# Side-chain swaps in a minibinder against an asterid RNA polymerase subunit

A tyrosine on a β-strand, flanked by hydrophobic side chains and loops rich in positive charge, marked the binding site on the target, a DNA-directed RNA polymerase subunit from asterids. A 94-residue minibinder faced this site with its second and third helices. All structures and binding effects described here were computed, and none has been tested by experiment.

Target sequence: MLCDFEVRLYVVVPMEDIKKSGELPGSIVIRRLFSQLTFLRATEDCGYFLKVTKVKSVGSGKLLDSSKYIMFPVTFHSRTFLPKTGEVLVGIVIEVCRHGVFLKCGPMNSIYLSVRKMPNYNYVSGENPFFICNDQSRIENEVAVRFVVYAMRWSRTLVRKFDVLASIDGDSLGPVSLNGFDGLEL

Starting binder: MGFQEMVKEIKKKHKKLRKRTVKALKRKKGARKEFEKFKEHVFDTFFLFEDIKKKLTPEEQQEALDLHFEMFAALNALKKLLEKLEAEQAAENN

Predicted starting complex, target first:
């Protein structure tokens, strides 16, 4: 599910970058925020950070480490992806094995589709394994698959992400034609 | 076999196969084979719980799901380490 959240965090900028730039500090901070957003870890409450939609404020800088760095409090709005049980998504197959397939959906790459959730599909082994349906539809690497999230969990490890169990057991689920779509419309 | 005894045996095998895979990764020998055995156990466990789901209490169903997510998390972590090792070995053989 696509969401919008107000987010507050600190952007740390080397003082040397401010001195060399000739730009206003606010402009440097905002560009640094945009560049680092793609590296922000997901959170349980907000999900995966996709983009900045609005910068609300940039506060006063605070010096760190004997004036080598300056820390700016930034409040902004972010578009996020927060997965929800029962949600229908489109993912791309990244691995096929006899037990099922692994999928990715935008920033989320911990998605498992069990063969038990793939009615009328049969596994075909080989160097490039795939599943084939009676109607000749194929699920293989790089194929787009419309699936439902039937179970999910926030990971309790240091790796901050959601783990998802997928199903294509239902109407209008399974392989689809992808026209530049990567599972999320960003 | 009761649910709690089943869970204990699954956890025991999971721990054993995880340790074997980690050891093989550290030694840089046979890691793919040990990982495939570990992966098969993770998926066999998932299939078992899906097969008996309707016979489990809601509390037991949640415990089974939590266990599967823990096993799935370990699978993904070891997969990343294995892929890194295999990439390093391919580069060294060129």
């Amino acid at each position: 599910m696509l969401c919008d959240f107000e987010v507050r965090l600190y952007v740390v900028v080397p003082m040397e970058d401010i001195k060399k730039s000739g730009e206003l500090p606010g402009s440097i901070v905002i560009r640094r925020l945009f560049s680092q957003l793609t590296f922000l870890r997901a959170t349980e409450d907000c999900g995966y950070f996709l983009k900045v939609t609005k910068v609300k404020s940039v506060g006063s800088g605070k010096l760190l480490d004997s004036s080598k760095y300056i820390m700016f409090p930034v409040t902004f709005h972010s578009r996020t992806f927060l997965p929800k049980t029962g949600e229908v998504l489109v993912g791309i197959v990244i691995e096929v094995c006899r037990h099922g397939v692994f999928l990715k959906c935008g920033p989320m790459n911990s998605i498992y589709l069990s063969v038990r959730k793939m009615p009328n599909y049969n596994y075909v082994s080989g160097e490039n394994p795939f599943f084939i349906c009676n109607d000749q539809s194929r699920i293989e690497n790089e194929v787009a698959v419309r699936f439902v999230v039937y179970a999910m969990r926030w990971s309790r490890t240091l790796v901050r992400k959601f783990d998802v169990l997928a199903s294509i057991d239902g109407d209008s689920l399974g392989p689809v034609s992808l026209n530049g779509f990567d599972g999320l419309e960003l | 076999m009761g649910f709690q005894e089943m869970v204990k045996e699954i956890k025991k095998k999971h721990k054993k196969l995880r340790k074997r895979t980690v050891k093989a990764l550290k030694r840089k020998k046979g890691a793919r084979k040990e990982f495939e055995k570990f992966k098969e156990h993770v998926f066999d466990t998932f299939f078992l719980f899906e097969d008996i789901k309707k016979k489990l209490t809601p509390e037991e169903q949640q415990e089974a799901l939590d266990l599967h997510f823990e096993m799935f998390a370990a699978l993904n972590a070891l997969k990343k380490l294995l892929e890194k090792l295999e990439a390093e070995q391919a580069a060294e053989n060129n």

## 1. F47→I

Edited by F47→I, the binder was predicted to bind far more strongly than the starting design. On helix 2, the phenylalanine had rested against target H99, V115 and R116, and isoleucine kept H99 and R116. Elsewhere, binder D44 and D66 gained salt bridges to target R98 and R153, respectively, and binder E50 settled against target R116. The smaller side chain may have let both helices seat more closely. This mutant became the best design so far.

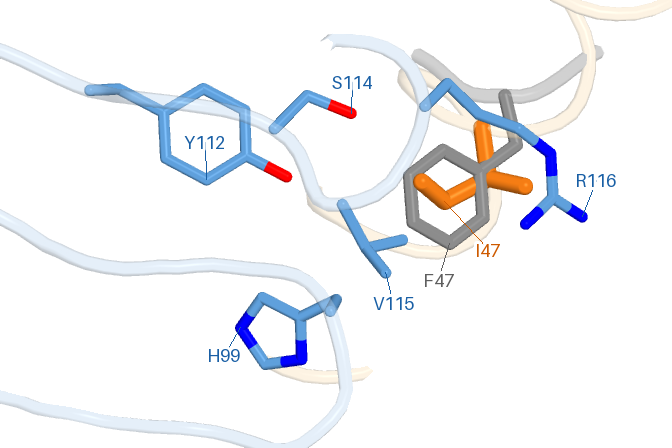
F47→I near target H99, Y112, S114, V115 and R116, with the old side chain gray, the new one orange and target residues blue. Dashes in these pictures mark polar contacts in a single prediction; the text goes by what most predictions agree on, which may be fewer bonds.

## 2. N76→R

Judged against the best design so far, N76→R diminished predicted binding. The helix 3 asparagine had hydrogen-bonded to target S110 and D163 and lain against K161. Arginine instead made a hydrogen bond to target S155 and a salt bridge to D163. The new charge pair apparently did not make up for the fit of the short amide, and N76 was retained.

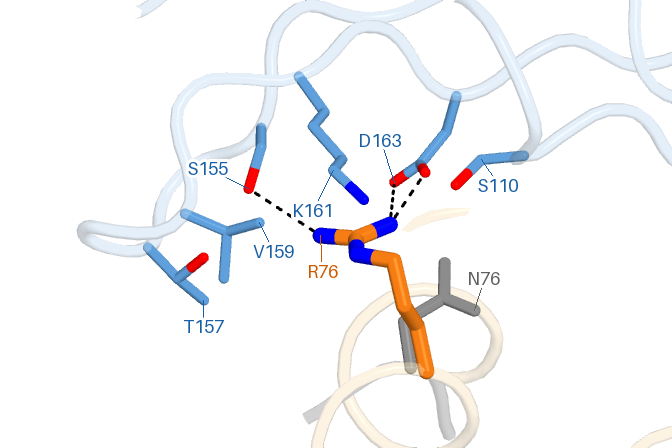
N76→R with target S110, S155, T157, V159, K161 and D163.

## 3. F46→Q

In the modeled complex, F46→Q was roughly affinity-neutral. This helix 2 swap traded ring contact with target Y112 for a hydrogen bond to target S114. The two interactions may have been of similar worth, and the swap was not kept.

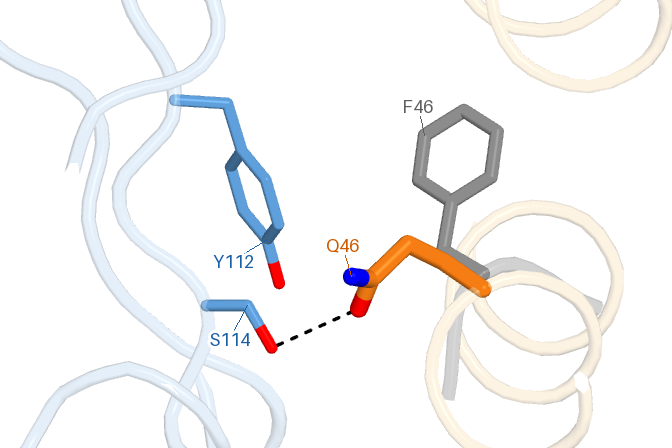
F46→Q beside target Y112 and S114.

## 4. K80→T

Carrying K80→T, the binder was expected to bind much like the best design so far. Both lysine and threonine only grazed target V159 from helix 3, so there was probably little to gain or lose. K80 stayed.

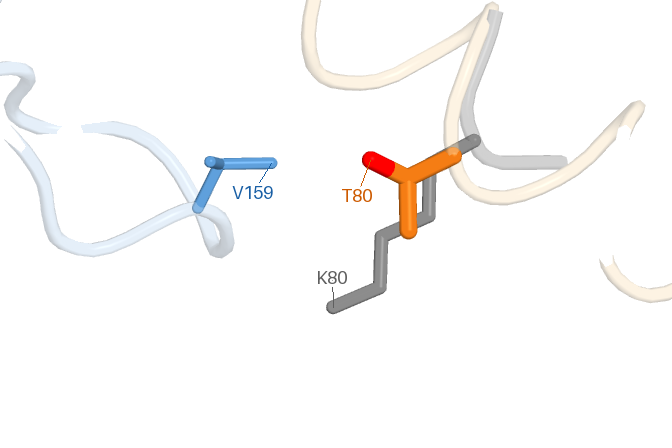
K80→T near target V159.

## 5. F46→N

For F46→N, the prediction was better binding. Whereas phenylalanine had only leaned on target Y112, asparagine preserved that contact and hydrogen-bonded to both Y112 and S114. Binder K39 gained contact with target F102 as binder F72 lost it, and the salt bridge from binder K79 to target E95 disappeared. One methylene shorter than glutamine, asparagine seemed to hold its amide at a better distance to engage tyrosine and serine together. It joined I47 in the best design so far.

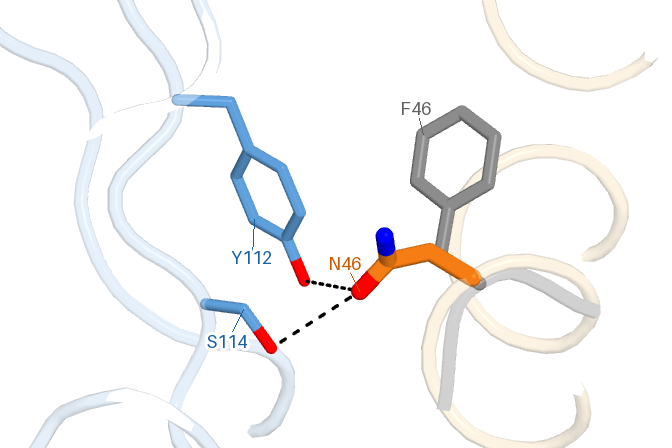
F46→N beside target Y112 and S114.

## 6. A77→E

With A77→E, the binder was computed to bind about as strongly as before. The helix 3 alanine had scarcely reached target V159, while the longer glutamate lay against target T157. This added loop contact brought no evident benefit, and the swap was set aside.

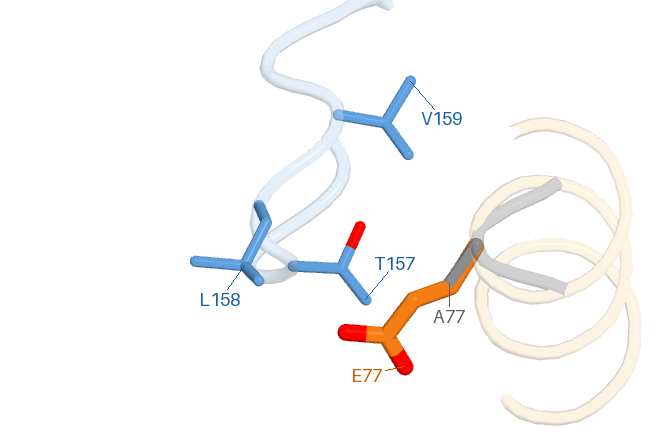
A77→E with target T157, L158 and V159.

## 7. E40→D

Relative to the best design so far, E40→D left predicted binding essentially unchanged. The shorter acid on helix 2 kept the salt bridge to target R98, although its packing shifted from R98 to H99. Binder I47 picked up target V115, and binder N46 lost its hydrogen bond to target Y112. Either acid appeared able to serve the arginine, and E40 was retained.

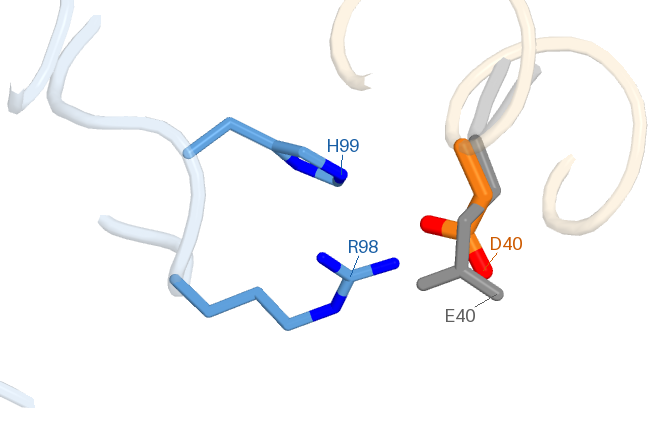
E40→D beside target R98 and H99.

## 8. F43→Y

F43→Y was an affinity-reducing swap in the model. From helix 2, both rings contacted target H99, F102 and Y112, so the direct contacts did not explain the decline. Binder K39 did lose target F102, and binder F72 lost target L165, hinting that the added hydroxyl disturbed the surrounding fit. The mutant was dropped.

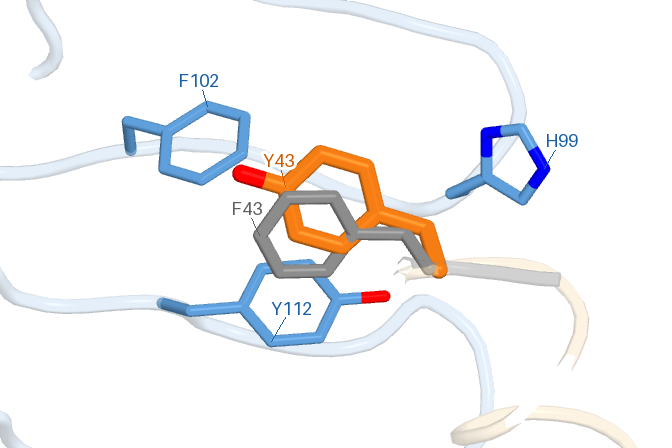
F43→Y among target H99, F102 and Y112.

## 9. I47→L

Bearing I47→L, the binder was predicted to be on a par with the best design so far. Isoleucine at this stage touched only target R116, whereas leucine also reached H99 and V115. Given the earlier gain over phenylalanine, modest aliphatic size seemed to matter more here than branching or extra contacts. I47 stayed.

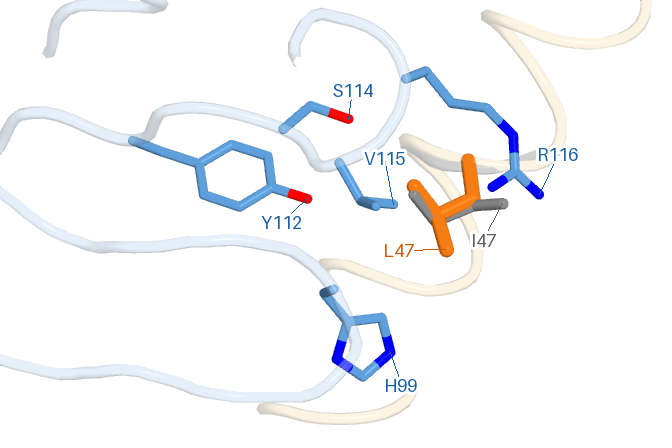
I47→L with target H99, Y112, S114, V115 and R116.

## 10. A73→G

For A73→G, computed binding came out about the same. Alanine and glycine alike only brushed target S155, T157 and D163. Glycine often destabilizes helices, but removing this methyl group from helix 3 showed no clear cost. The swap was not carried forward.

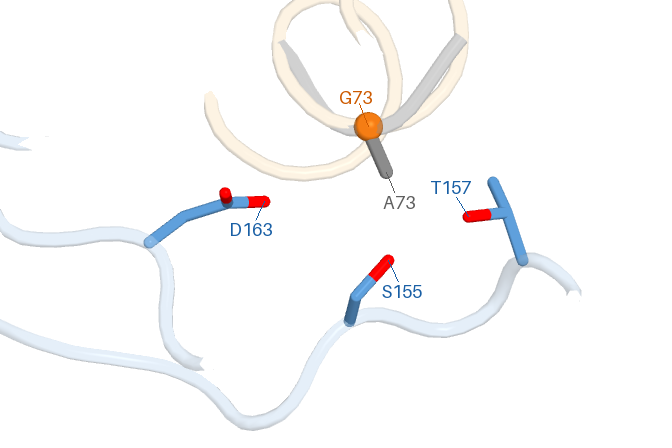
A73→G near target S155, T157 and D163.

## 11. F69→W

Once edited by F69→W, the binder was expected to bind far less strongly. The helix 3 phenylalanine had covered a patch of strands formed by target A151, M152, R153, D163 and L165. Tryptophan touched all of these and V164 as well, while binder F72 regained target F102 and binder K79 its salt bridge to target E95. On helix 2, however, binder K39 lost target F102, and binder N46 lost both its hydrogen bond and its packing with target Y112. The larger ring may have tilted the binder out of its preferred position. F69 was retained.

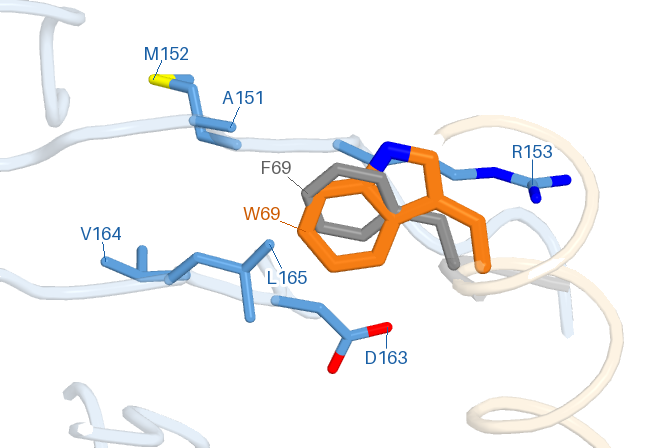
F69→W with target A151, M152, R153, D163, V164 and L165.

## 12. K13→E

Compared with the best design so far, K13→E made no appreciable difference to predicted binding. Neither side chain had lasting contact with the target from helix 1, which likely explained why reversing the charge was tolerated. The swap was not kept.

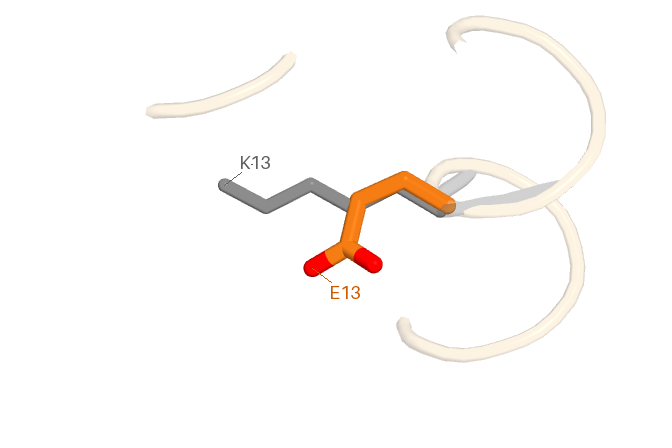
K13→E, with no target residue close enough to be drawn.

## 13. F43→I

Within the modeled complex, F43→I lowered affinity. Isoleucine kept target H99 and Y112 and added C97, but gave up F102. Binder F72 and L75 made contact with that target ring instead, binder N46 parted from target Y112, and binder E36 came near the like-charged target E95. Together with the tyrosine mutant, this suggested that the target's aromatic cluster preferred a flat ring without a polar tip. F43 stayed.

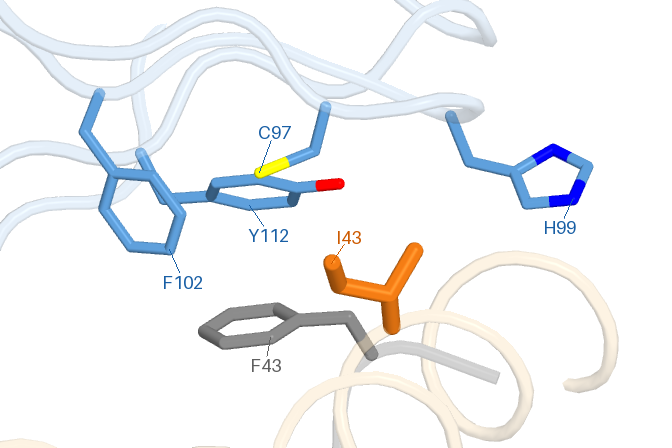
F43→I among target C97, H99, F102 and Y112.

## 14. F72→I

Carrying F72→I, the binder was computed to be little different in strength from the best design so far. The helix 3 ring had touched target Y112, D163 and L165, and isoleucine kept only D163. The lost contacts evidently contributed little, but the swap offered no advantage and was set aside.

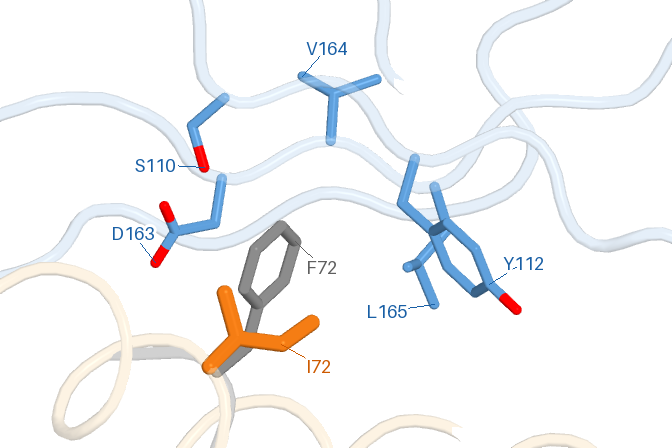
F72→I with target S110, Y112, D163, V164 and L165.

## 15. A74→V

The estimate for A74→V was much the same binding as before. Although it lay on helix 3, this position did not steadily engage the target as either alanine or valine, so the extra bulk presumably had nothing to fill. A74 was retained.

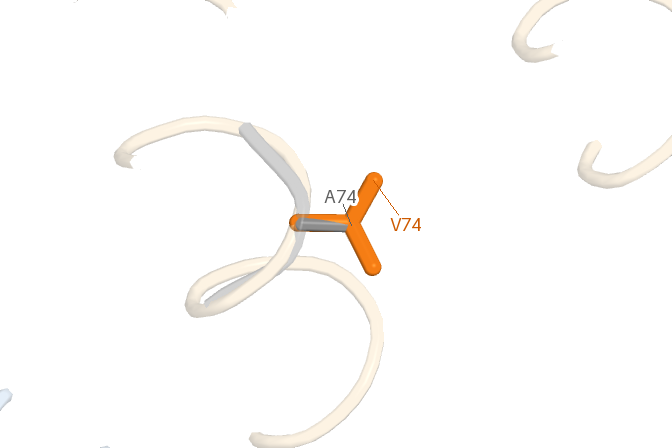
A74→V, with no target residue near enough to be shown.

## 16. N76→L

With N76→L, the binder was predicted to bind less strongly. Leucine lay against target F102 and S110 but could not reproduce the hydrogen bonds to S110 and D163, and it also lost V159 and K161. The shifts elsewhere matched those of F69→W, including the separation of binder N46 from target Y112. Since arginine had also fallen short, this position seemed to need a compact polar group that could bridge serine and aspartate. N76 stayed.

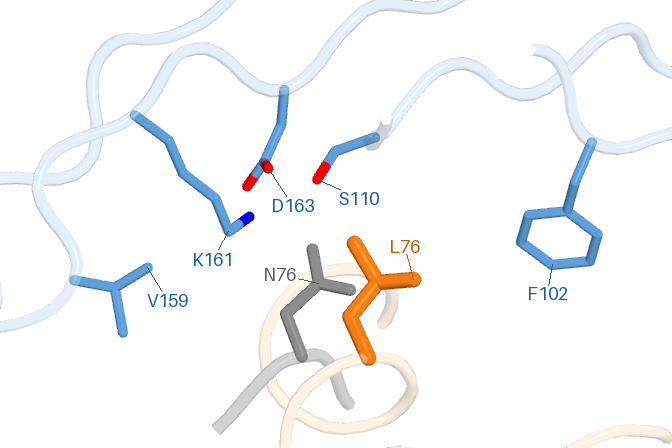
N76→L with target F102, S110, V159, K161 and D163.

## 17. F69→K

Set against the best design so far, F69→K greatly diminished predicted binding. The mutant could not be placed reliably on the target, leaving its contacts unknown. A flexible, charged chain was probably a poor substitute for the ring that had covered target A151, M152, R153, D163 and L165, a partly hydrophobic patch with a positive residue of its own. The swap was rejected.

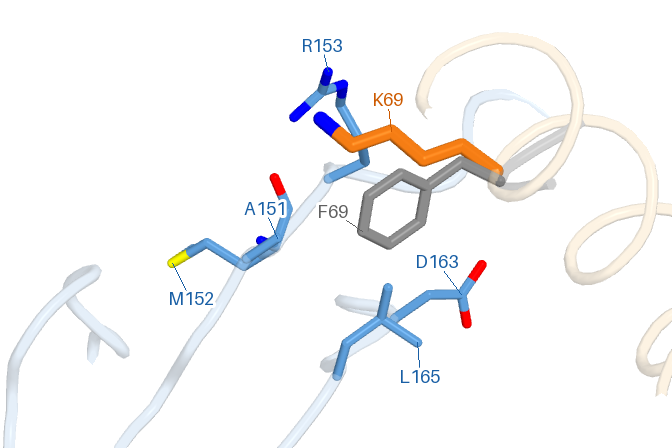
F69→K laid onto the earlier design's pose, with target A151, M152, R153, D163 and L165.

## The final design and what the target favored

The best design overall carried F46→N/F47→I. It was predicted to bind far better than the start, and its interface was modeled with confidence.

Final binder: MGFQEMVKEIKKKHKKLRKRTVKALKRKKGARKEFEKFKEHVFDTNILFEDIKKKLTPEEQQEALDLHFEMFAALNALKKLLEKLEAEQAAENN

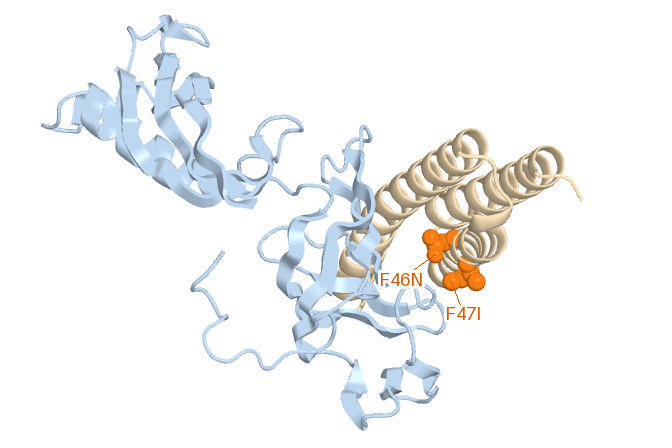
The whole final complex, with the target pale blue, the binder pale orange and the side chains of F46→N/F47→I as orange spheres.

The predictions favored two phenylalanine anchors on the binder: F69 on the strand patch around target A151 and L165, and F43 against target H99, F102 and Y112. They also favored two short amides, binder N46 linking target Y112 and S114, and binder N76 linking target S110 and D163. Binder position 47, beside target R116, did best with a medium aliphatic side chain, either isoleucine or leucine. Around these positions, binder acids E40, D44, E50, D51 and D66 paired with the basic target residues R98, K117, R116 and R153, although no mutant tested the removal of those charges.

Binder positions 13, 40, 72, 73, 74, 77 and 80 tolerated the one swap tried at each. The choices to avoid, by these predictions, were above all tryptophan or lysine at 69 and phenylalanine at 47, followed by tyrosine or isoleucine at 43 and arginine or leucine at 76. Matching a side chain's size and polarity to its patch of the target appeared to count for more than adding contacts.